# A minibinder against phytanoyl-CoA dioxygenase

Our target was phytanoyl-CoA dioxygenase from Pseudomonadota.

Target sequence: MKPEDVLTHPALVLTEVQRIAYFADGFLVLPDYVPQAWLVRLRTATQEMLERSRSVTQSDGVFVLEEGHGPDTPRLHRVTSPQDQHKTFWEFMCDPVMTDLAADVVGPDVKFHHAKLNVKSERGTRGFKWHQDIPAWPHTDYSPVTIGVYVNGCDDDMGPLSFVRGSHLGPLHSQYDDSGAFVVRVRDAVVRAIPPESIVTATGGPGTTVLLNCRTIHGSLENRSDRARPLLLPVYSSADSFAYTPSPIVSPHMGDVVRGRPAKHACFDPRPCELPPDFRAGYTPPWAMQKQEEDRVPAM

Starting binder: EKPEKVPFEFTPPFEDPLDVDRIAQIILGVLRELFKGVDVDKYREDAERYVREAIEAGYTSFEEVLNRAYSASFDLVLERVSQ

Structure prediction before any mutation:
């Protein structure tokens, strides 16, 4: 569903100023958005995932581990598809707190694509380079929104998300390097061209929520603090937006309509998207694609 | 239980090149959601063939090529899962 058509529907959660800001900027920050009752449940579920990781000795399809991980000192980088690992995550992702929020920016019929729980363990996680998300999982249009939740909040030294304001209105940049490898970052020339005044960093208390457009250039710095930073990252789309490449992240919930009705048509945007590699034919886990980037001096 | 074809709607003016790989992947993306639990990706070569056949038959618009190849691909998958 196009932004102009989305805006014909009444706002459910956002003010009209906030909806306009999302479409103008390509992101929106909602301080303290998630209700306390949900935060208690999400923190409990996150801690249970951390406890389960203690018995995992090497990264697998569910748990992506950081260096120095062990039973007595768990160091978790990611839980892949947390909604498939703990019912609380799926219940939250289907709750109107999330699905009505998604509807304000994608339209009344909302579809789930995938989710991650990105944990930056204390003092151990490198940053993520500047990138755009949609080149890894193209859709027929650019409806997809990531609704990120800082489960325990995020301060300036905890590796907060940073965004390039208005970059979603610009082109999709190649995320292949000179060798032809898909590295999930924009080229250095693109990074050097980012106006410093356009960079916005999202911080806030527990339950602070970020809406991120699928085309927005974004990244994060390393976690320099003594605290882990769990960030829950569900991706929603309009029901009339269809993913069309094989996903590196699979779930039985992929494509589920979580609000409203199934689509009666597929919506097409004319703006091109460079195809990702066939992740089934030569799958490289996302954490492995970025591992060499973690050893560099952060560019942002 | 019988899935139905989803029509495609294009925002005018619509312009996209006749890329066989991209069009076939769009078809499979839609079929993947219509035929849940079916490995529709095993029909990728069939979908690509239907796209090429539509181009060879003289269809020149993205919409015409996509609609023809999608209809043929849908009918193939439906036939195979009904056995």
């Amino acid at each position: 569903m196009k932004p102009e058509d989305v805006l014909t529907h009444p706002a459910l959660v956002l003010t009209e100023v906030q909806r306009i800001a999302y479409f103008a900027d390509g992101f929106l920050v909602l301080p303290d958005y998630v209700p306390q009752a949900w935060l208690v449940r999400l923190r409990t579920a996150t801690q249970e995932m951390l406890e389960r990781s203690r018995s995992v000795t090497q990264s697998d399809g569910v748990f992506v581990l950081e260096e120095g991980h062990g039973p007595d000192t768990p160091r978790l980088h990611r839980v892949t598809s947390p909604q498939d690992q703990h019912k609380t995550f799926w219940e939250f992702m289907c709750d109107p707190v999330m699905t009505d929020l998604a509807a304000d920016v994608v339209g009344p019929d909302v579809k789930f694509h995938h989710a991650k729980l990105n944990v930056k363990s204390e003092r151990g996680t490198r940053g993520f380079k500047w990138h755009q998300d949609i080149p890894a999982w193209p859709h027929t249009d650019y409806s997809p929104v990531t609704i990120g939740v800082y489960v325990n909040g995020c301060d300036d030294d905890m590796g907060p998300l940073s965004f390039v304001r208005g970059s979603h209105l610009g082109p999709l940049h190649s995320q292949y390097d000179d060798s032809g490898a898909f590295v999930v970052r924009v080229r250095d020339a693109v990074v050097r061209a980012i106006p410093p005044e356009s960079i916005v960093t999202a911080t806030g208390g527990p339950g602070t929520t970020v809406l991120l457009n699928c085309r927005t250039i974004h990244g994060s710095l390393e976690n320099r603090s003594d605290r882990a930073r769990p960030l829950l990252l569900p991706v929603y789309s309009s029901a009339d937006s269809f993913a069309y490449t094989p996903s590196p992240i699979v779930s039985p919930h992929m494509g589920d309509v979580v609000r409203g009705r199934p689509a009666k048509h597929a919506c097409f945007d004319p703006r091109p998207c460079e195809l990702p590699p066939d992740f089934r034919a030569g799958y490289t886990p996302p954490w492995a694609m970025q591992k060499q980037e973690e050893d560099r001096v952060p560019a942002m | 239980e019988k899935p139905e074809k989803v029509p495609f709607e294009f925002t005018p003016p619509f312009e996209d090149p006749l890329d066989v790989d991209r069009i076939a992947q769009i078809i499979l993306g839609v079929l993947r959601e219509l035929f849940k639990g079916v490995d529709v990706d095993k029909y990728r070569e069939d979908a690509e063939r239907y796209v090429r056949e539509a181009i060879e038959a003289g269809y020149t618009s993205f919409e015409e090529v996509l609609n023809r190849a999608y209809s043929a691909s849908f009918d193939l998958v439906l036939e195979r899962v009904s056995q």

Every structure and binding outcome here was predicted, and none was measured.

## The first helix and the strand

Let's begin with I26K/V30W, which made predicted binding much weaker. In the binder's first helix, Ile26 had rested against the target's Tyr244 and Phe268, and Val30 against its Phe242. The mutant could not be placed with confidence. A charge among aromatic rings and a bulky indole in a valine's space were both plausible causes, but they came together. The starting design remained our baseline.

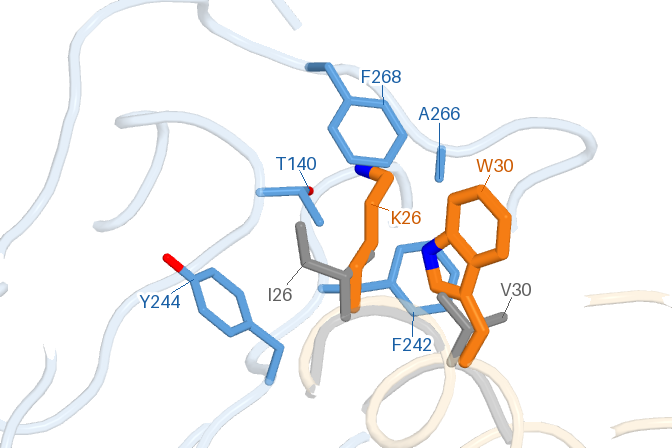
I26K/V30W laid onto the earlier pose, with old side chains gray, new ones orange, and target residues including Phe242, Tyr244 and Phe268 blue. The close-ups each come from a single predicted structure, whose polar contacts are dashed; only those that persist from model to model count as bonds in the text.

On the binder's strand, F10Y gave a large predicted loss. Phe10 had leaned on target Phe268, and with tyrosine no reliable complex emerged. Only a hydroxyl had been added, which suggested that this spot lacked either the room or a hydrogen-bond partner for it.

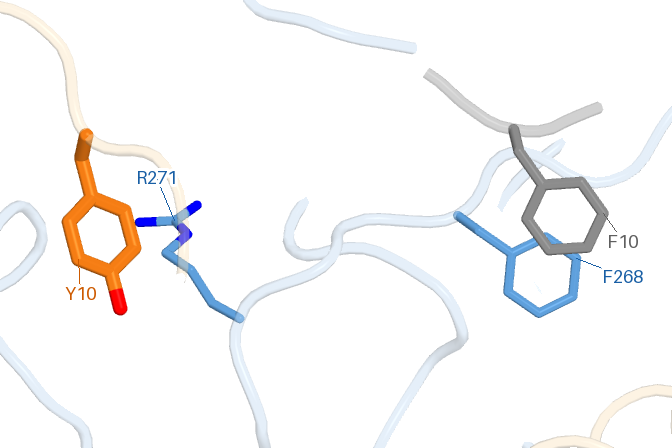
F10Y laid onto the earlier pose, beside target Phe268 and Arg271.

Next came D16G/Q25T, and predicted binding was much stronger. Binder loop position 16 had no consistent contact as aspartate or glycine. In the helix, Gln25 had packed against target Tyr244, whereas Thr25 only grazed Tyr244, Thr245 and Leu275. Elsewhere, binder Val6 reached target Phe242, Thr11's backbone hydrogen-bonded to target Lys2, and Arg22 bonded to the backbone of target Cys273. Binder Arg44 also no longer sat near the like charge of target Arg280. Perhaps a shorter side chain or a more flexible loop let the binder settle better. Both swaps entered the baseline.

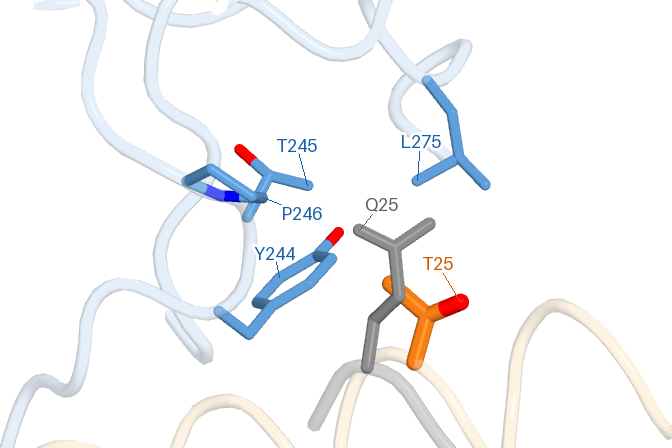
Q25T with target Tyr244, Thr245, Pro246 and Leu275.

## Around target Phe242, Tyr244 and Ala266

V6W/F8V was expected to hurt badly. In the loop before the binder's strand, Val6 had touched target Phe242, His265 and Ala266; tryptophan touched Phe242 and Lys264. Shrinking binder Phe8 moved its contact from target Ala266 to Phe268. Although Thr25 gained packing on target Tyr244, the backbone bond from binder Pro7 to target Ala266 disappeared, as did the bonds to target Lys2 and Cys273. The pair may have pulled the start of the strand out of alignment, and the baseline stayed.

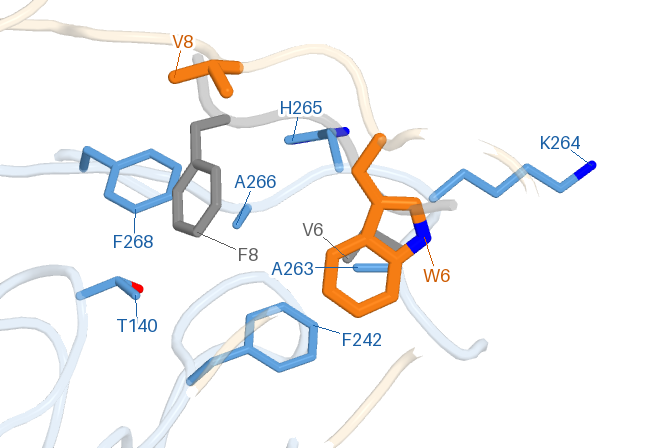
V6W/F8V among target residues including Phe242, Lys264, Ala266 and Phe268.

In the helix, R22W/G29E brought a large predicted loss. Binder Arg22 had hydrogen-bonded to target Tyr244 and the Cys273 backbone, while Gly29 had brushed target Ala243 and Tyr244. With no trustworthy pose for the mutant, I can only infer the cause: tryptophan probably could not reproduce arginine's bonds, and glutamate may have crowded a close approach. Neither was kept.

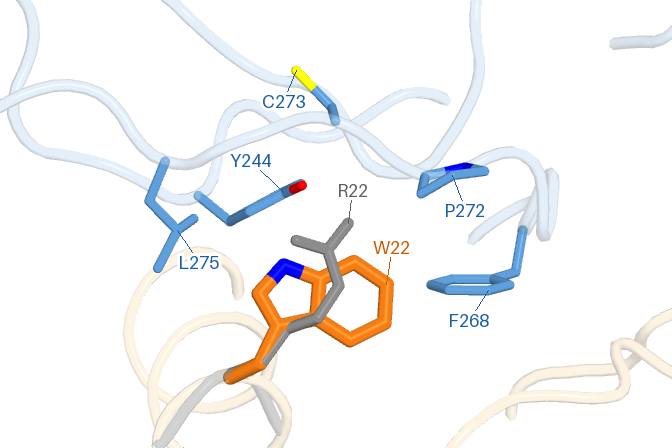
R22W laid onto the earlier pose, near target Tyr244, Pro272 and Cys273.

With V6L/F62M, predicted binding was far weaker. Leu6 kept target Phe242 and His265 but exchanged Ala266 for Lys264. In the binder's third helix, Met62 met target Phe268 as phenylalanine had. New hydrogen bonds joined binder Glu9 to target His265 and binder Thr11 to target Phe268, but those to target Lys2 and Cys273 went, along with binder Lys36's salt bridge to target Asp256. Both swaps preserved hydrophobic character, so shape may have mattered. The baseline stood.

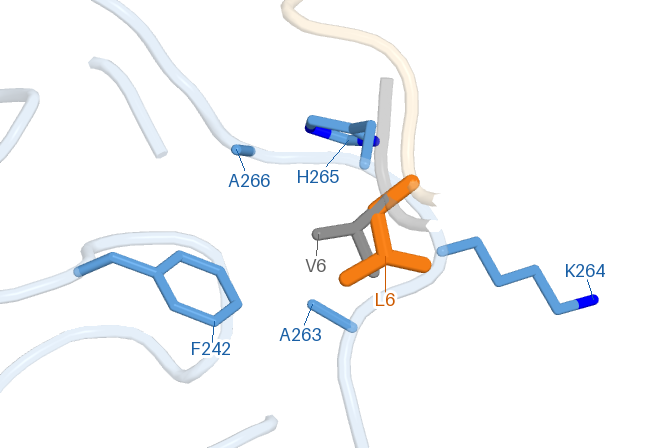
V6L beside target Phe242, Lys264, His265 and Ala266.

F8W on its own was expected to hurt a great deal. Binder Phe8 had contacted target Ala266, and tryptophan reached Thr140 and Phe268 as well. But look beyond the swap: binder Val6 left target Phe242, and the bonds to target Lys2 and Cys273 were lost. The larger ring may have won its extra contacts by displacing the rest of the binder. Phe8 stayed.

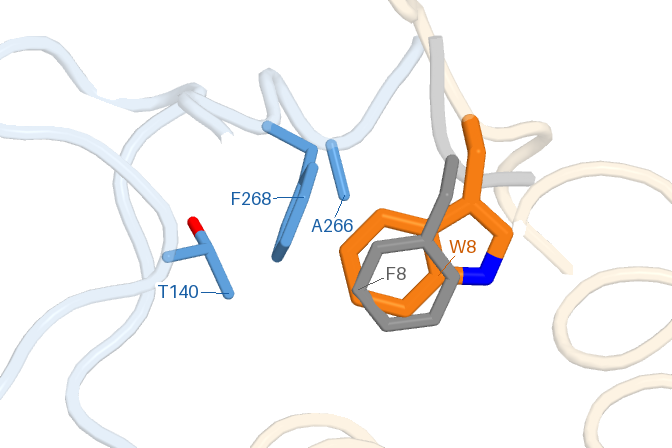
F8W with target Thr140, Ala266 and Phe268.

## The strand pairing and its flanking loops

E9K/L66M produced a predicted gain. Like the glutamate before it, binder Lys9 lay against target His265 and made backbone hydrogen bonds with Ala266 and Phe268, as paired strands do. Met66, in the third helix, only skimmed target Phe268, as leucine had. What was new was a backbone bond between binder Thr11 and target Phe268. That longer pairing may explain the gain, though I can't assign it to either swap. Both joined the baseline.

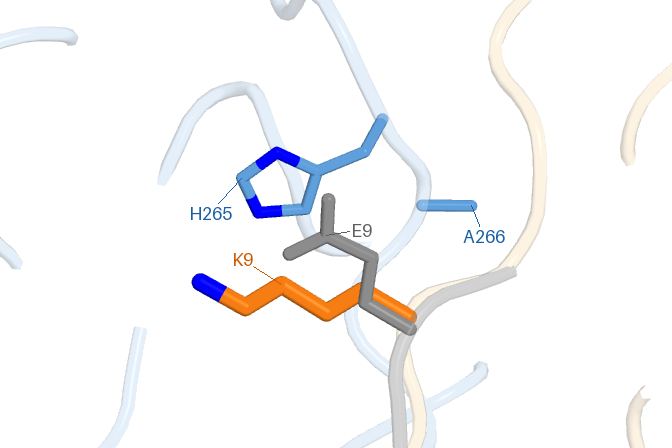
E9K next to target His265 and Ala266.

From there, K9Y/G29A made predicted binding much weaker. Binder Lys9 had paired with the target's strand, and Gly29 had lightly touched target Ala243 and Tyr244; the mutant had no dependable placement. Even a methyl group might have been too much at position 29, but the tyrosine could also have been responsible. The baseline was unchanged.

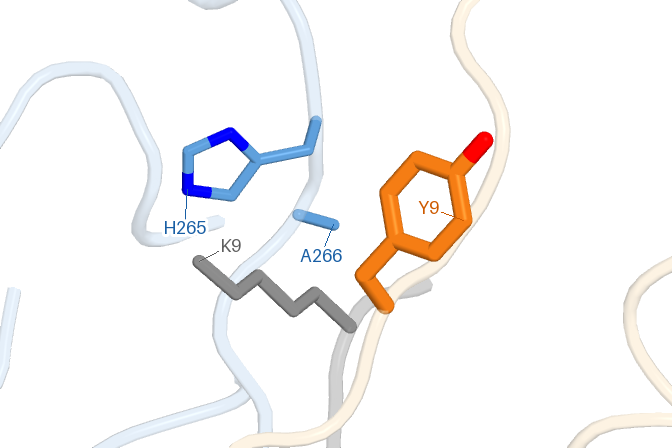
K9Y next to target His265 and Ala266.

P7T/F14S left predicted binding about the same. These swaps sat in the loops on either side of the binder's strand. Thr7 kept proline's backbone bond to target Ala266 and added one to Lys264, plausibly through the amide hydrogen that proline lacks. Ser14 touched target Pro270 as Phe14 had, and binder Pro12 joined it there. Against that, Val6 lost target Phe242 and Thr11 lost its bond to target Lys2. The changes may have cancelled, and neither swap was carried forward.

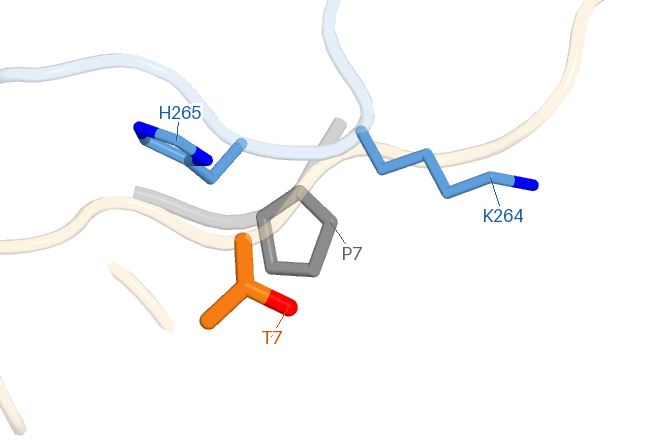
P7T with target Lys264 and His265.

Now consider P7T/F14L, which gave a large predicted loss against the same baseline. Thr7 made the same backbone bonds, and Leu14 and Pro12 both met target Pro270. Binder Glu33 gained target Gly255, but Val6 lost target Phe242 and Phe8 lost target Phe268. This mutant differed from the previous one only at position 14, so alongside Thr7, leucine was much less favorable than serine. Its branched shape may have shifted the strand, although the local contacts did not explain the difference. Pro7 and Phe14 remained.

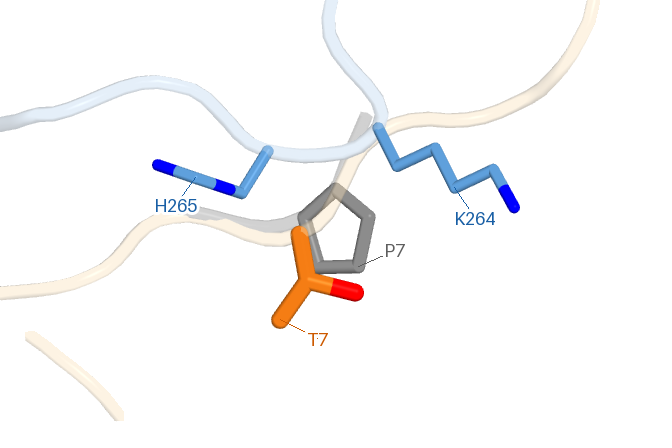
The P7T swap of P7T/F14L, with target Lys264 and His265.

## The helix face and the target loop at Pro270

G29I/E33W was expected to hurt severely. Binder Glu33 had lain against target Lys111 and Phe242, forming a salt bridge with the lysine, and Gly29 sat one helical turn away by target Ala243 and Tyr244. No convincing complex was predicted. Tryptophan removed the charge needed for that bridge, and isoleucine added bulk where there had been no side chain; either might have been enough. Both were dropped.

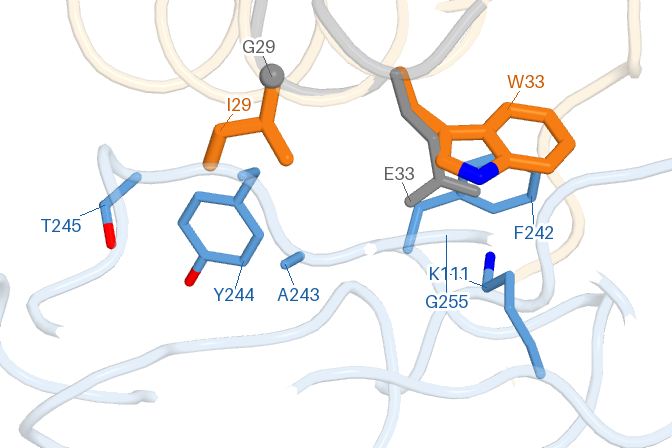
G29I/E33W laid onto the earlier pose, near target Lys111, Phe242, Ala243 and Tyr244.

With P12R, predicted binding was stronger. Just past the binder's strand, Pro12 had made only glancing contact with target Pro270. Arginine packed along target Pro270 and Arg271 and formed a salt bridge with Asp269. Binder Phe10 and Phe62 also reached target Pro270, and Thr11 added a hydrogen bond to the target's Phe268 backbone. These gains apparently outweighed the nearby positive charge of target Arg271 and the lost links to target Lys2 and Asp256. This mutant became the baseline.

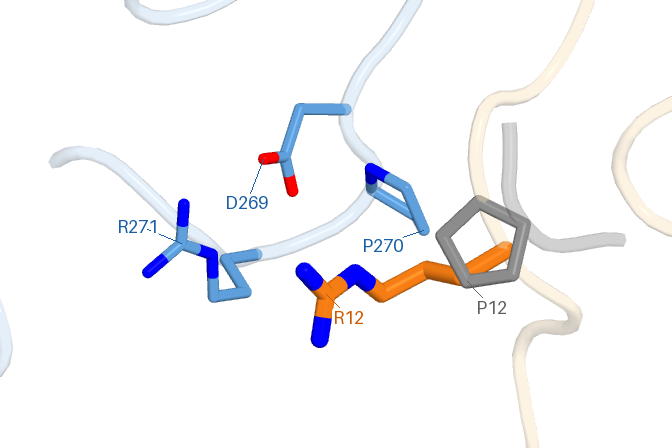
P12R beside target Asp269, Pro270 and Arg271.

For I26M/G29W, the result was a large predicted loss. Binder Ile26 had nestled against target Tyr244 and Phe268, with Gly29 just reaching Ala243 and Tyr244, and the mutant's position was uncertain. I would suspect the tryptophan of holding the helix off the target, but methionine may also have fitted poorly. The baseline held.

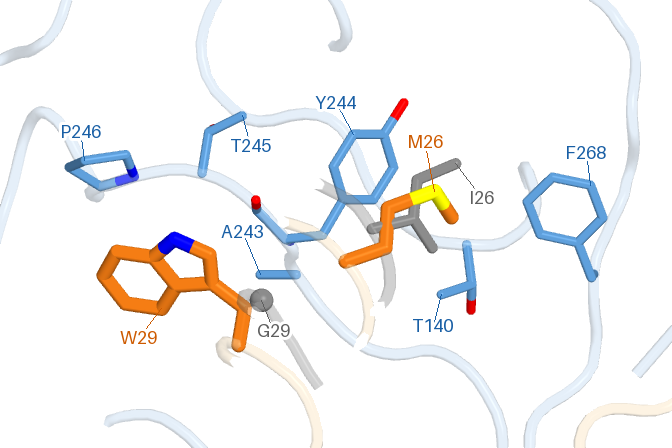
I26M/G29W among target residues including Ala243, Tyr244 and Phe268.

Back on the strand, K9T made no appreciable difference to predicted binding. Thr9 retained lysine's backbone bonds to target Ala266 and Phe268 and packed against His265, which lysine did not do in this baseline. Meanwhile, binder Arg32 lost target Pro246, and Lys36 lost its bond to the backbone of target Met254. Position 9 thus seemed to work largely through its backbone, with no need for a positive charge. Lys9 was retained.

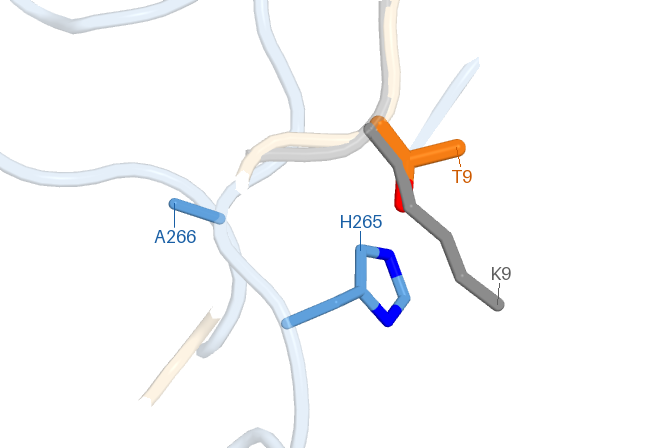
K9T next to target His265 and Ala266.

## The whole interface

The best design carried E9K/P12R/D16G/Q25T/L66M. Its predicted binding was much stronger than that of the start, and its interface was modelled with confidence.

Final binder: EKPEKVPFKFTRPFEGPLDVDRIATIILGVLRELFKGVDVDKYREDAERYVREAIEAGYTSFEEVMNRAYSASFDLVLERVSQ

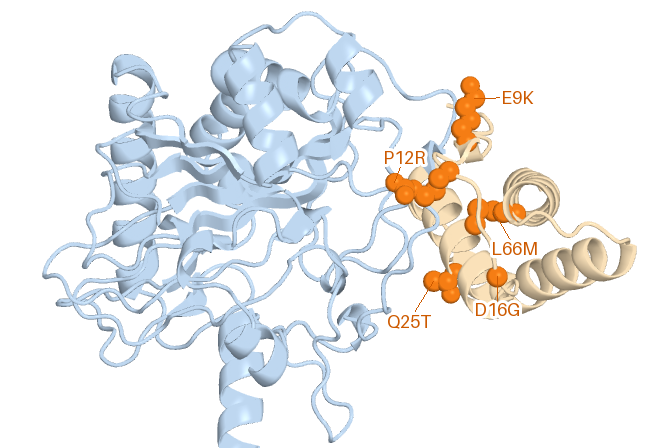
The whole final complex, with the target pale blue, the binder pale orange, and side chains that differ from the start as orange spheres.

So what did this target want? The predictions favored a binder strand pairing with target Ala266 and Phe268 through the backbones of positions 7, 9 and 11. Lysine and threonine served about equally at 9. Around target Phe268 they favored a hydrophobic cluster of binder Phe8, Phe10, Ile26, Phe62 and Met66, while the binder's compact Val6 and Val30 covered target Phe242.

Around that core, the favored design matched charges: binder Arg12 with target Asp269, Glu33 with target Lys111, and Asp41 with target Arg280. Of these, only Arg12 was tested alone. Binder Arg22 supplied hydrogen bonds to the target's backbone, and a short Thr25 was favored together with Gly16.

As for what to avoid, the predictions argued most directly against a hydroxyl on binder Phe10 and a larger ring at position 8, and against leucine at 14 alongside Thr7. Every mutant that replaced binder Val6, Ile26 or Gly29 also showed a large predicted loss. Each of those carried a second swap, so take keeping these residues as a sensible precaution whose individual effects were never isolated.